# An antibody Fv against a bacterial AsnC/Lrp ligand-binding domain protein

Target, a transcription regulator AsnC/Lrp ligand binding domain-containing protein: MATKAYLLIETAVGKTRDVANTLGGLTGITTVDVVTGPYDIIALVSGDDMAVVGDLVTGHIHTVPGVVRTVTCVAVGS

Starting Fv: VH: QVQLVQSGAEVKKPGASVKVSCKAFGYTFEDSNMHWVRQAPGQGLEWVGWINPDGSKINYAQKFQGRVTMTRDTSISTAYMELSRLRSDDTAVYYCARDDDYYFAMDIWGQGTMVTVSS VL: DIQMTQSPSSVSASVGDRVTIACRASESVISYLNWYQQRPGKAPQLLIYAADKLESGVPSRFSGSGSGTDFTLTINSLQPEDFATYYCQQTFIFPLTFGGGTKLEIK

Here is the predicted structure of the unmutated complex.
């Protein structure tokens, strides 16, 4: 089974829609939701394994303009 | 046997529409994405777009936006691509291809459907 | 849109040769890069996915390497059935895009 992770994303003020639109163009992200609470976006990321998920996060998502911070929550024990 | 079987060749006049079907065999149709890729005679491969397993997400290449519609009917394991307002440079072989991985690797392709648009 | 550039556009080689085909993306696609083989008159067939992973049933003489923007398909010990056109494809960012193809001709 593939690795499934929830990515919690804090965006810069006024950048949430732009970030959500950019994430929606990535093939590795299956859902993008703008949310209330301490983070602005929750994205569902899927990949072959944790290394693939990590590469997407560190190799691209962290560099998206408007992304301030990310937390990756890997699904366990489902 | 896992395979995709497409509808037969079509000859159309400019301005018409074509709807190509792609029927899946030997795998769980509702678990896989479906892509459409075309190839004009003597030319390379061109991605047209894709539709996800339940049809809730679709992405078309910009040049086809507004002219292409992709649908799927899970009850008969069949995907469709309809291209409207045809013009002569739409003459091509149209392939369906599935993927069920995270790299969109198209591991099963249909045999192709030749669509010829001529006056 | 990510542009994919293949080189060379064609290559002529002998049975037993080692052939290398290059693919360059206009921006990083990480490892979201697939390779396809298309024999004349046939549908494409998947060879390599995720830059370097060999598809089931594909001979081990095929290998892929690279990440980011620069990728290579290598055929070790070319066989007569390898006469075909090869395409790379990025699948990182919509729209998915193919390279222009490399035609491999056997001398």

The site centres on target Gly25, Leu26 and Thr27, where CDR-L3 packs and makes backbone hydrogen bonds. The light chain also meets helical target residues Asp55, Leu56 and His60, while CDR-H3 reaches target Ser46 to Asp48. Numbering is sequential along each chain, and residues without a heavy-chain or light-chain label belong to the target.

All structures and binding changes here are computed, not measured in a laboratory. Each mutant is built on, and compared with, the best design so far: the incumbent.

## CDR-L3 and its neighbours

Light-chain Phe92 packs against Leu26, Leu56 and His60 and hydrogen-bonds through its backbone to Thr27, which light-chain Leu96 grazes. Does light-chain Phe92Ser/Leu96Asp push affinity up or down?

Result: Down, sharply, in the prediction. No reliable bound arrangement emerges. Losing a hydrophobic ring and burying a charge are both plausible causes.

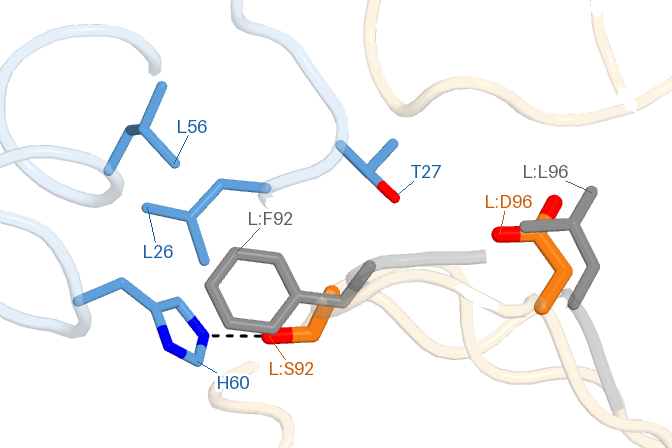
Light-chain Phe92Ser/Leu96Asp near Leu26, Thr27, Leu56 and His60, with old side chains gray, new ones orange and target residues blue. Only one of the repeated predictions is pictured each time, with dashes for its possible hydrogen bonds; only those that persist from model to model count as bonds in the text.

Heavy-chain Tyr103 rests on Asp48, light-chain Phe92 on Leu26, Leu56 and His60, and light-chain Phe94 on Gly25 and Thr27. What does heavy-chain Tyr103Ile with light-chain Phe92Leu/Phe94Val do to affinity?

Result: It greatly lowers predicted affinity. The isoleucine only brushes Asp48, the leucine loses Leu56 and His60, and the valine loses Thr27. CDR-L3 keeps its backbone hydrogen bonds, suggesting that these need side-chain packing around them.

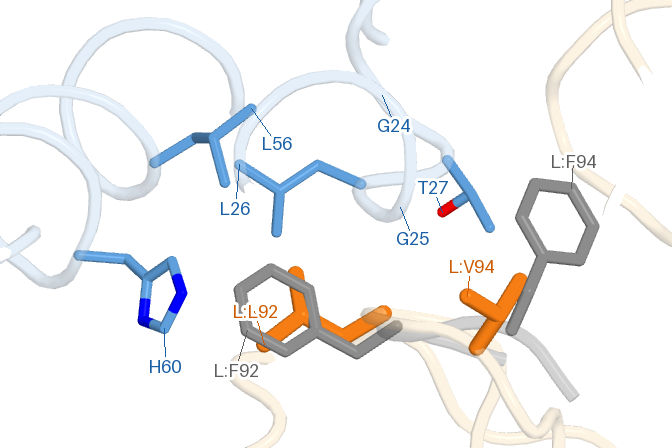
Light-chain Phe92Leu/Phe94Val beside Gly25, Leu26, Thr27, Leu56 and His60.

Heavy-chain Tyr102 covers Ala2, Ser46 and Gly47, light-chain Tyr32 skims Thr27, Gly28 and Val52, and light-chain Phe92 bridges Leu26 and the helix. Claim: heavy-chain Tyr102His with light-chain Tyr32His/Phe92Trp makes a better binder. Agree or disagree?

Result: Disagree; it is predicted to bind worse. The histidines hydrogen-bond to Asp48 and Asp55 respectively, and the tryptophan trades Leu26 for Asp55. The new bonds may not repay the cost of stripping water from polar groups.

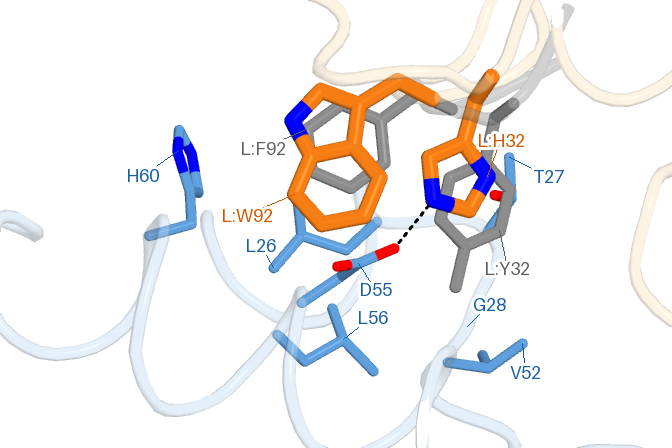
Light-chain Tyr32His/Phe92Trp with Leu26, Thr27, Asp55, Leu56 and His60.

Light-chain Ile30 lies against Asp55, near the contacts of light-chain Phe92 with Leu26, Leu56 and His60. Does light-chain Ile30Leu/Phe92Leu show enhanced affinity over the incumbent?

Result: Yes, predicted affinity is enhanced, and this mutant becomes the incumbent. Light-chain Leu30 packs against Leu56 and Gly59, while light-chain Leu92 keeps Leu26 and His60. One leucine thus covers the hydrophobic Leu56 that the other releases, probably a better partner than charged Asp55.

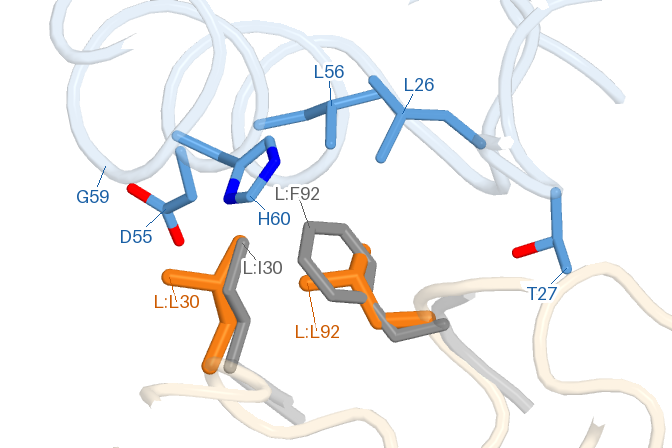
Light-chain Ile30Leu/Phe92Leu with Leu26, Asp55, Leu56, Gly59 and His60.

## The Thr27 loop and its flanks

Heavy-chain Lys57 now hydrogen-bonds to the backbone of Ile29 and Thr30, heavy-chain Tyr102 covers Ala2 and Ser46 to Asp48, and light-chain Ile93 touches Leu26. Is the binder improved by heavy-chain Lys57Arg/Tyr102Val with light-chain Ile93Met?

Result: It appears so in the model, and all three substitutions carry forward. The arginine keeps the Ile29 bond and lies against Thr30, the valine packs only against Gly47, and the methionine retains Leu26. These contacts do not readily explain the gain.

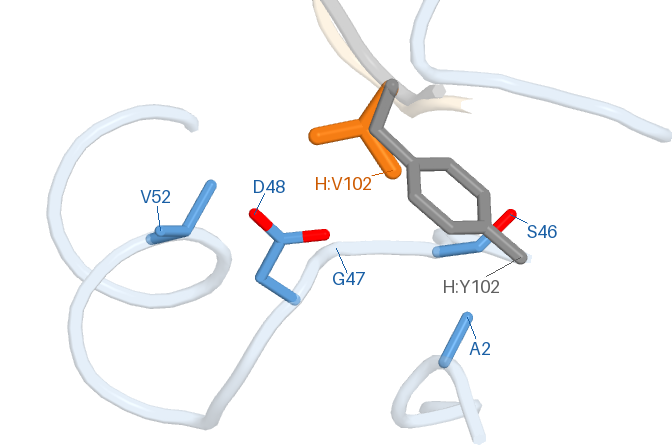
Heavy-chain Tyr102Val with Ala2, Ser46, Gly47 and Asp48.

Heavy-chain Tyr103 now just grazes Asp48 and Val52, the light-chain Thr91 backbone bonds to Thr27, and light-chain Phe94 covers Gly25 to Thr27. Can heavy-chain Tyr103Arg with light-chain Thr91Gly/Phe94Arg be regarded as beneficial?

Result: No, it is predicted to be highly detrimental. Heavy-chain Arg103 finds no stable partner, and light-chain Arg94 bonds to the Gly24 backbone but loses Leu26 and Thr27. The glycine keeps its hydrogen bond, though it may loosen the loop.

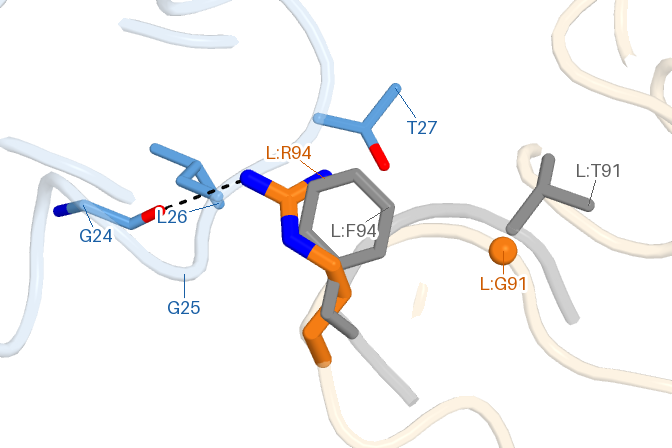
Light-chain Thr91Gly/Phe94Arg beside Gly24 to Thr27.

Light-chain Leu96 makes only glancing contact with Thr27. Would you expect light-chain Leu96Phe to push affinity up or down?

Result: Far down, by computation, with no dependable placement on the target. This position usually lies between the two variable domains, where a ring could distort the binding surface.

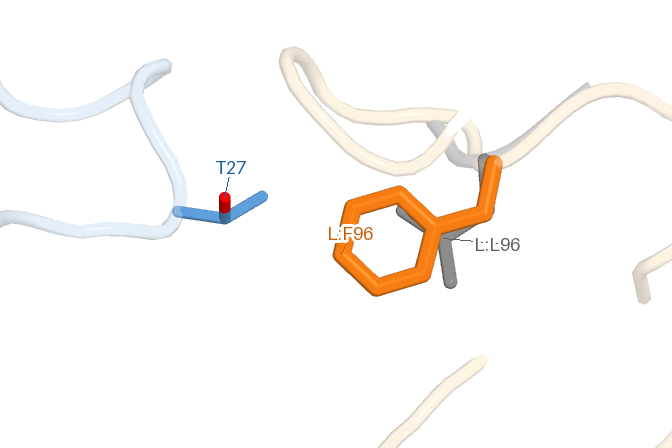
Light-chain Leu96Phe near Thr27.

## The rim and the central loops

Light-chain Asp52, in CDR-L2, has no lasting contact with the target. What does light-chain Asp52Ser do to affinity?

Result: Nothing meaningful; predicted affinity holds steady and the incumbent stays. The serine finds no partner either, which probably explains the tolerance.

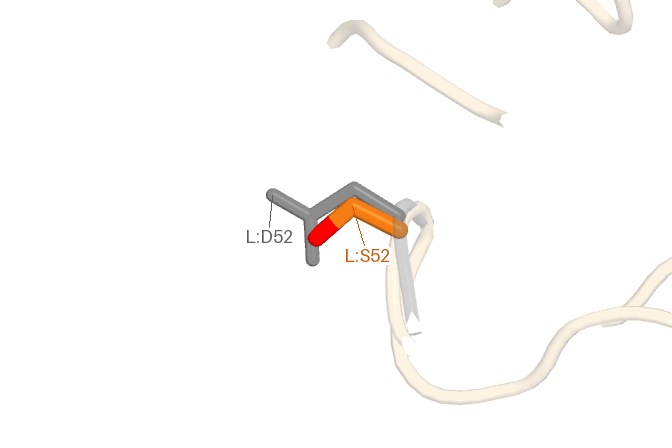
Light-chain Asp52Ser, with no target residue near enough to draw.

Heavy-chain Arg57 engages Ile29 and Thr30, light-chain Leu30 meets Leu56 and Gly59, and light-chain Leu92 sits against Leu26 and His60. Claim: heavy-chain Arg57Tyr with light-chain Leu30Ser/Leu92Arg beats the incumbent. Agree or disagree?

Result: Disagree; modelled binding is much worse. The complex is too uncertain to read contacts from, but polar replacements for both leucines probably suit the Leu26 and Leu56 patch poorly.

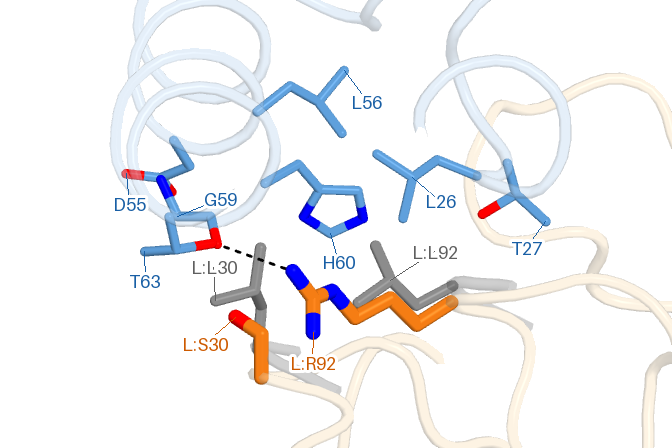
Light-chain Leu30Ser/Leu92Arg with Leu26, Leu56, Gly59 and His60.

## CDR-H3 and CDR-L3

Heavy-chain Val102 touches Gly47, heavy-chain Phe104 presses on Thr27, and light-chain Phe94 spans Gly25 to Thr27. Does heavy-chain Val102Lys/Phe104Gln with light-chain Phe94Gln enhance affinity?

Result: No, predicted affinity is greatly diminished. The lysine forms a salt bridge with Asp48 and heavy-chain Gln104 hydrogen-bonds to Thr27, but neither glutamine packs against Thr27. The polar gains apparently cannot replace the two rings.

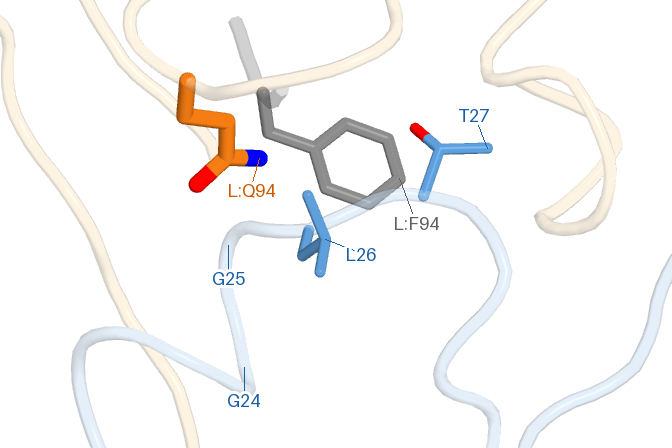
Light-chain Phe94Gln beside Gly24 to Thr27.

Heavy-chain Tyr103 still only brushes Asp48 and Val52. Is the binder improved by heavy-chain Tyr103Arg alone?

Result: It appears so; predicted binding improves, making this the incumbent. The arginine forms a salt bridge with Asp48, the likely source of the gain. Heavy-chain Val102 also picks up Ala2, while light-chain Phe94 releases Leu26. The earlier mutant containing this substitution probably suffered from its light-chain changes.

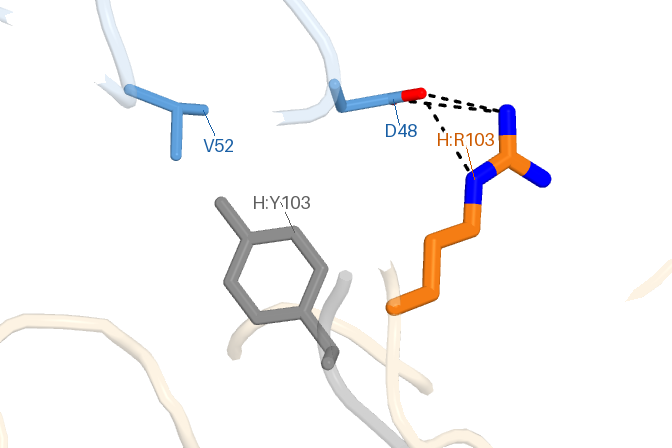
Heavy-chain Tyr103Arg with Asp48 and Val52.

Heavy-chain Phe104 contacts Thr27, light-chain Met93 contacts Leu26, and light-chain Phe94 contacts Gly25 and Thr27. Can heavy-chain Phe104Tyr with light-chain Met93Leu/Phe94Tyr be regarded as beneficial?

Result: No, it is strongly detrimental in the model. The light-chain contacts persist, while heavy-chain Tyr104 exchanges Thr27 packing for a bond to the Ser46 backbone. That exchange may be costly, though this mutant does not isolate it.

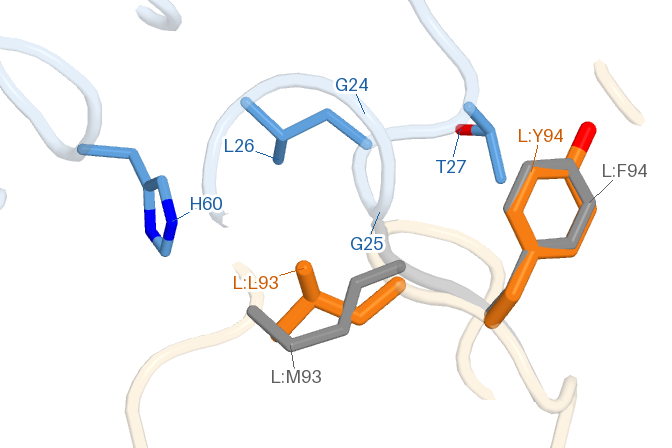
Light-chain Met93Leu/Phe94Tyr with Gly25, Leu26, Thr27 and His60.

Heavy-chain Phe104 and light-chain Phe94 both lean on Thr27, the latter also on Gly25. Does heavy-chain Phe104Leu with light-chain Phe94Leu push affinity up or down?

Result: Down, by a large predicted margin. The leucines keep the same partners, so the contacts leave the drop unexplained. Broad, flat rings may simply fit more closely.

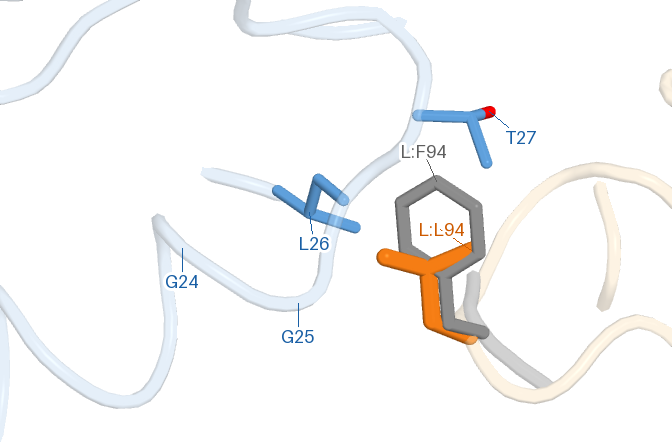
Light-chain Phe94Leu beside Gly24 to Thr27.

The packing partner of heavy-chain Phe104 is Thr27. What does heavy-chain Phe104Arg alone do to affinity?

Result: It lowers predicted affinity steeply. The arginine still lies against Thr27 and adds a bond to its backbone. As with leucine, contact alone seems insufficient without the phenyl ring's fit, and burying a charge may add a penalty.

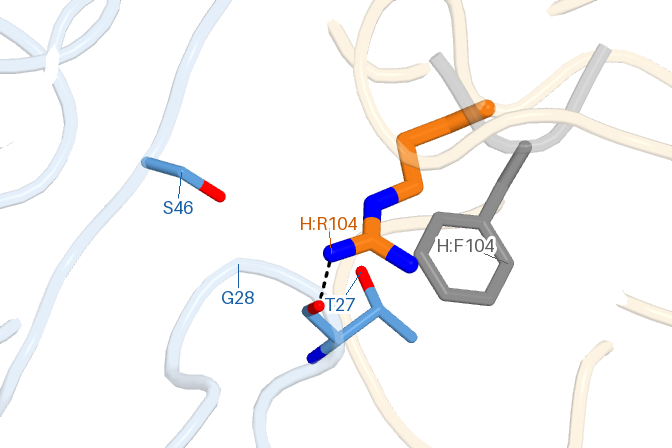
Heavy-chain Phe104Arg with Thr27, Gly28 and Ser46.

Light-chain Phe94 covers Gly25 and Thr27 and shares a backbone hydrogen bond with Gly25. Claim: light-chain Phe94Ser makes a better binder. Agree or disagree?

Result: Disagree; it is predicted to bind far worse. The serine keeps the hydrogen bond but loses both packing contacts, which points to the ring itself as important.

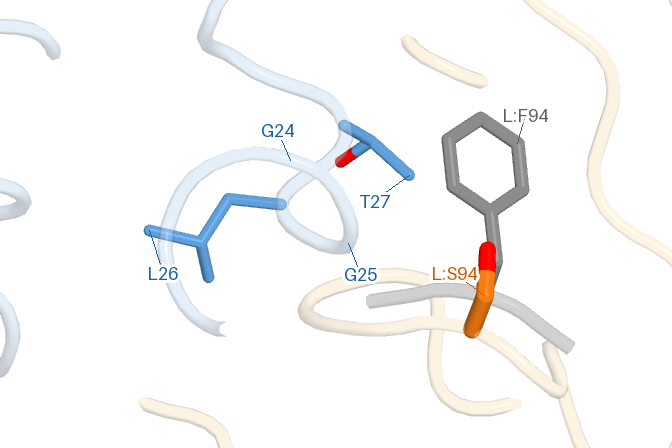
Light-chain Phe94Ser beside Gly24 to Thr27.

Heavy-chain Phe104 and the light-chain Thr91 backbone engage Thr27, while light-chain Met93 rests on Leu26. Does heavy-chain Phe104His with light-chain Thr91Ser/Met93Ile enhance affinity?

Result: No, predicted affinity is diminished. The serine keeps the backbone bond, but the histidine and isoleucine only skim the target, and light-chain Leu92 loses His60. Looser packing seems to outweigh a new salt bridge from light-chain Lys53 to target Asp49.

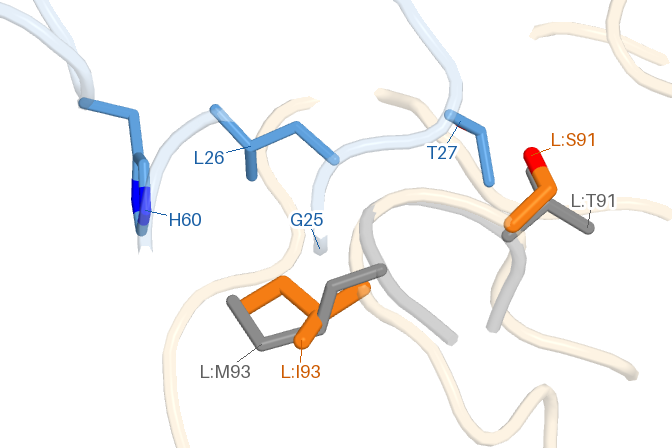
Light-chain Thr91Ser/Met93Ile with Gly25, Leu26, Thr27 and His60.

## The whole interface

The best design carries heavy-chain Lys57Arg/Tyr102Val/Tyr103Arg and light-chain Ile30Leu/Phe92Leu/Ile93Met. It is predicted to bind far better than the start, through a confidently modelled interface.

Final Fv: VH: QVQLVQSGAEVKKPGASVKVSCKAFGYTFEDSNMHWVRQAPGQGLEWVGWINPDGSRINYAQKFQGRVTMTRDTSISTAYMELSRLRSDDTAVYYCARDDDVRFAMDIWGQGTMVTVSS VL: DIQMTQSPSSVSASVGDRVTIACRASESVLSYLNWYQQRPGKAPQLLIYAADKLESGVPSRFSGSGSGTDFTLTINSLQPEDFATYYCQQTLMFPLTFGGGTKLEIK

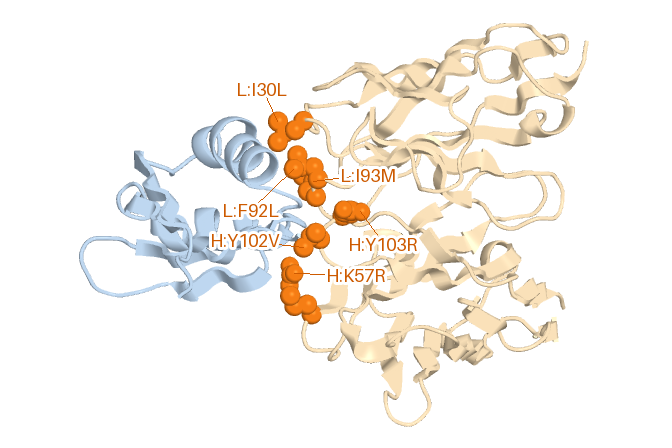
The final complex, with the target pale blue, the binder pale orange and the substituted side chains as orange spheres.

The predictions favor phenylalanine at heavy-chain 104 and light-chain 94, packed around Thr27, together with CDR-L3 backbone hydrogen bonds to Gly25 and Thr27. They also favor arginine at heavy-chain 103, facing Asp48. Single substitutions support all three side chains.

Leucines at light-chain 30 and 92 are favored as a pair over Leu26, Leu56, Gly59 and His60. Heavy-chain Arg57 by Ile29, heavy-chain Val102 by Gly47 and light-chain Met93 on Leu26 are supported only as a group.

The predictions argue against replacing either phenylalanine, even to gain a hydrogen bond, and against a ring at light-chain 96. Combined substitutions suggest, less firmly, avoiding polar side chains at light-chain 30, 92 and 96.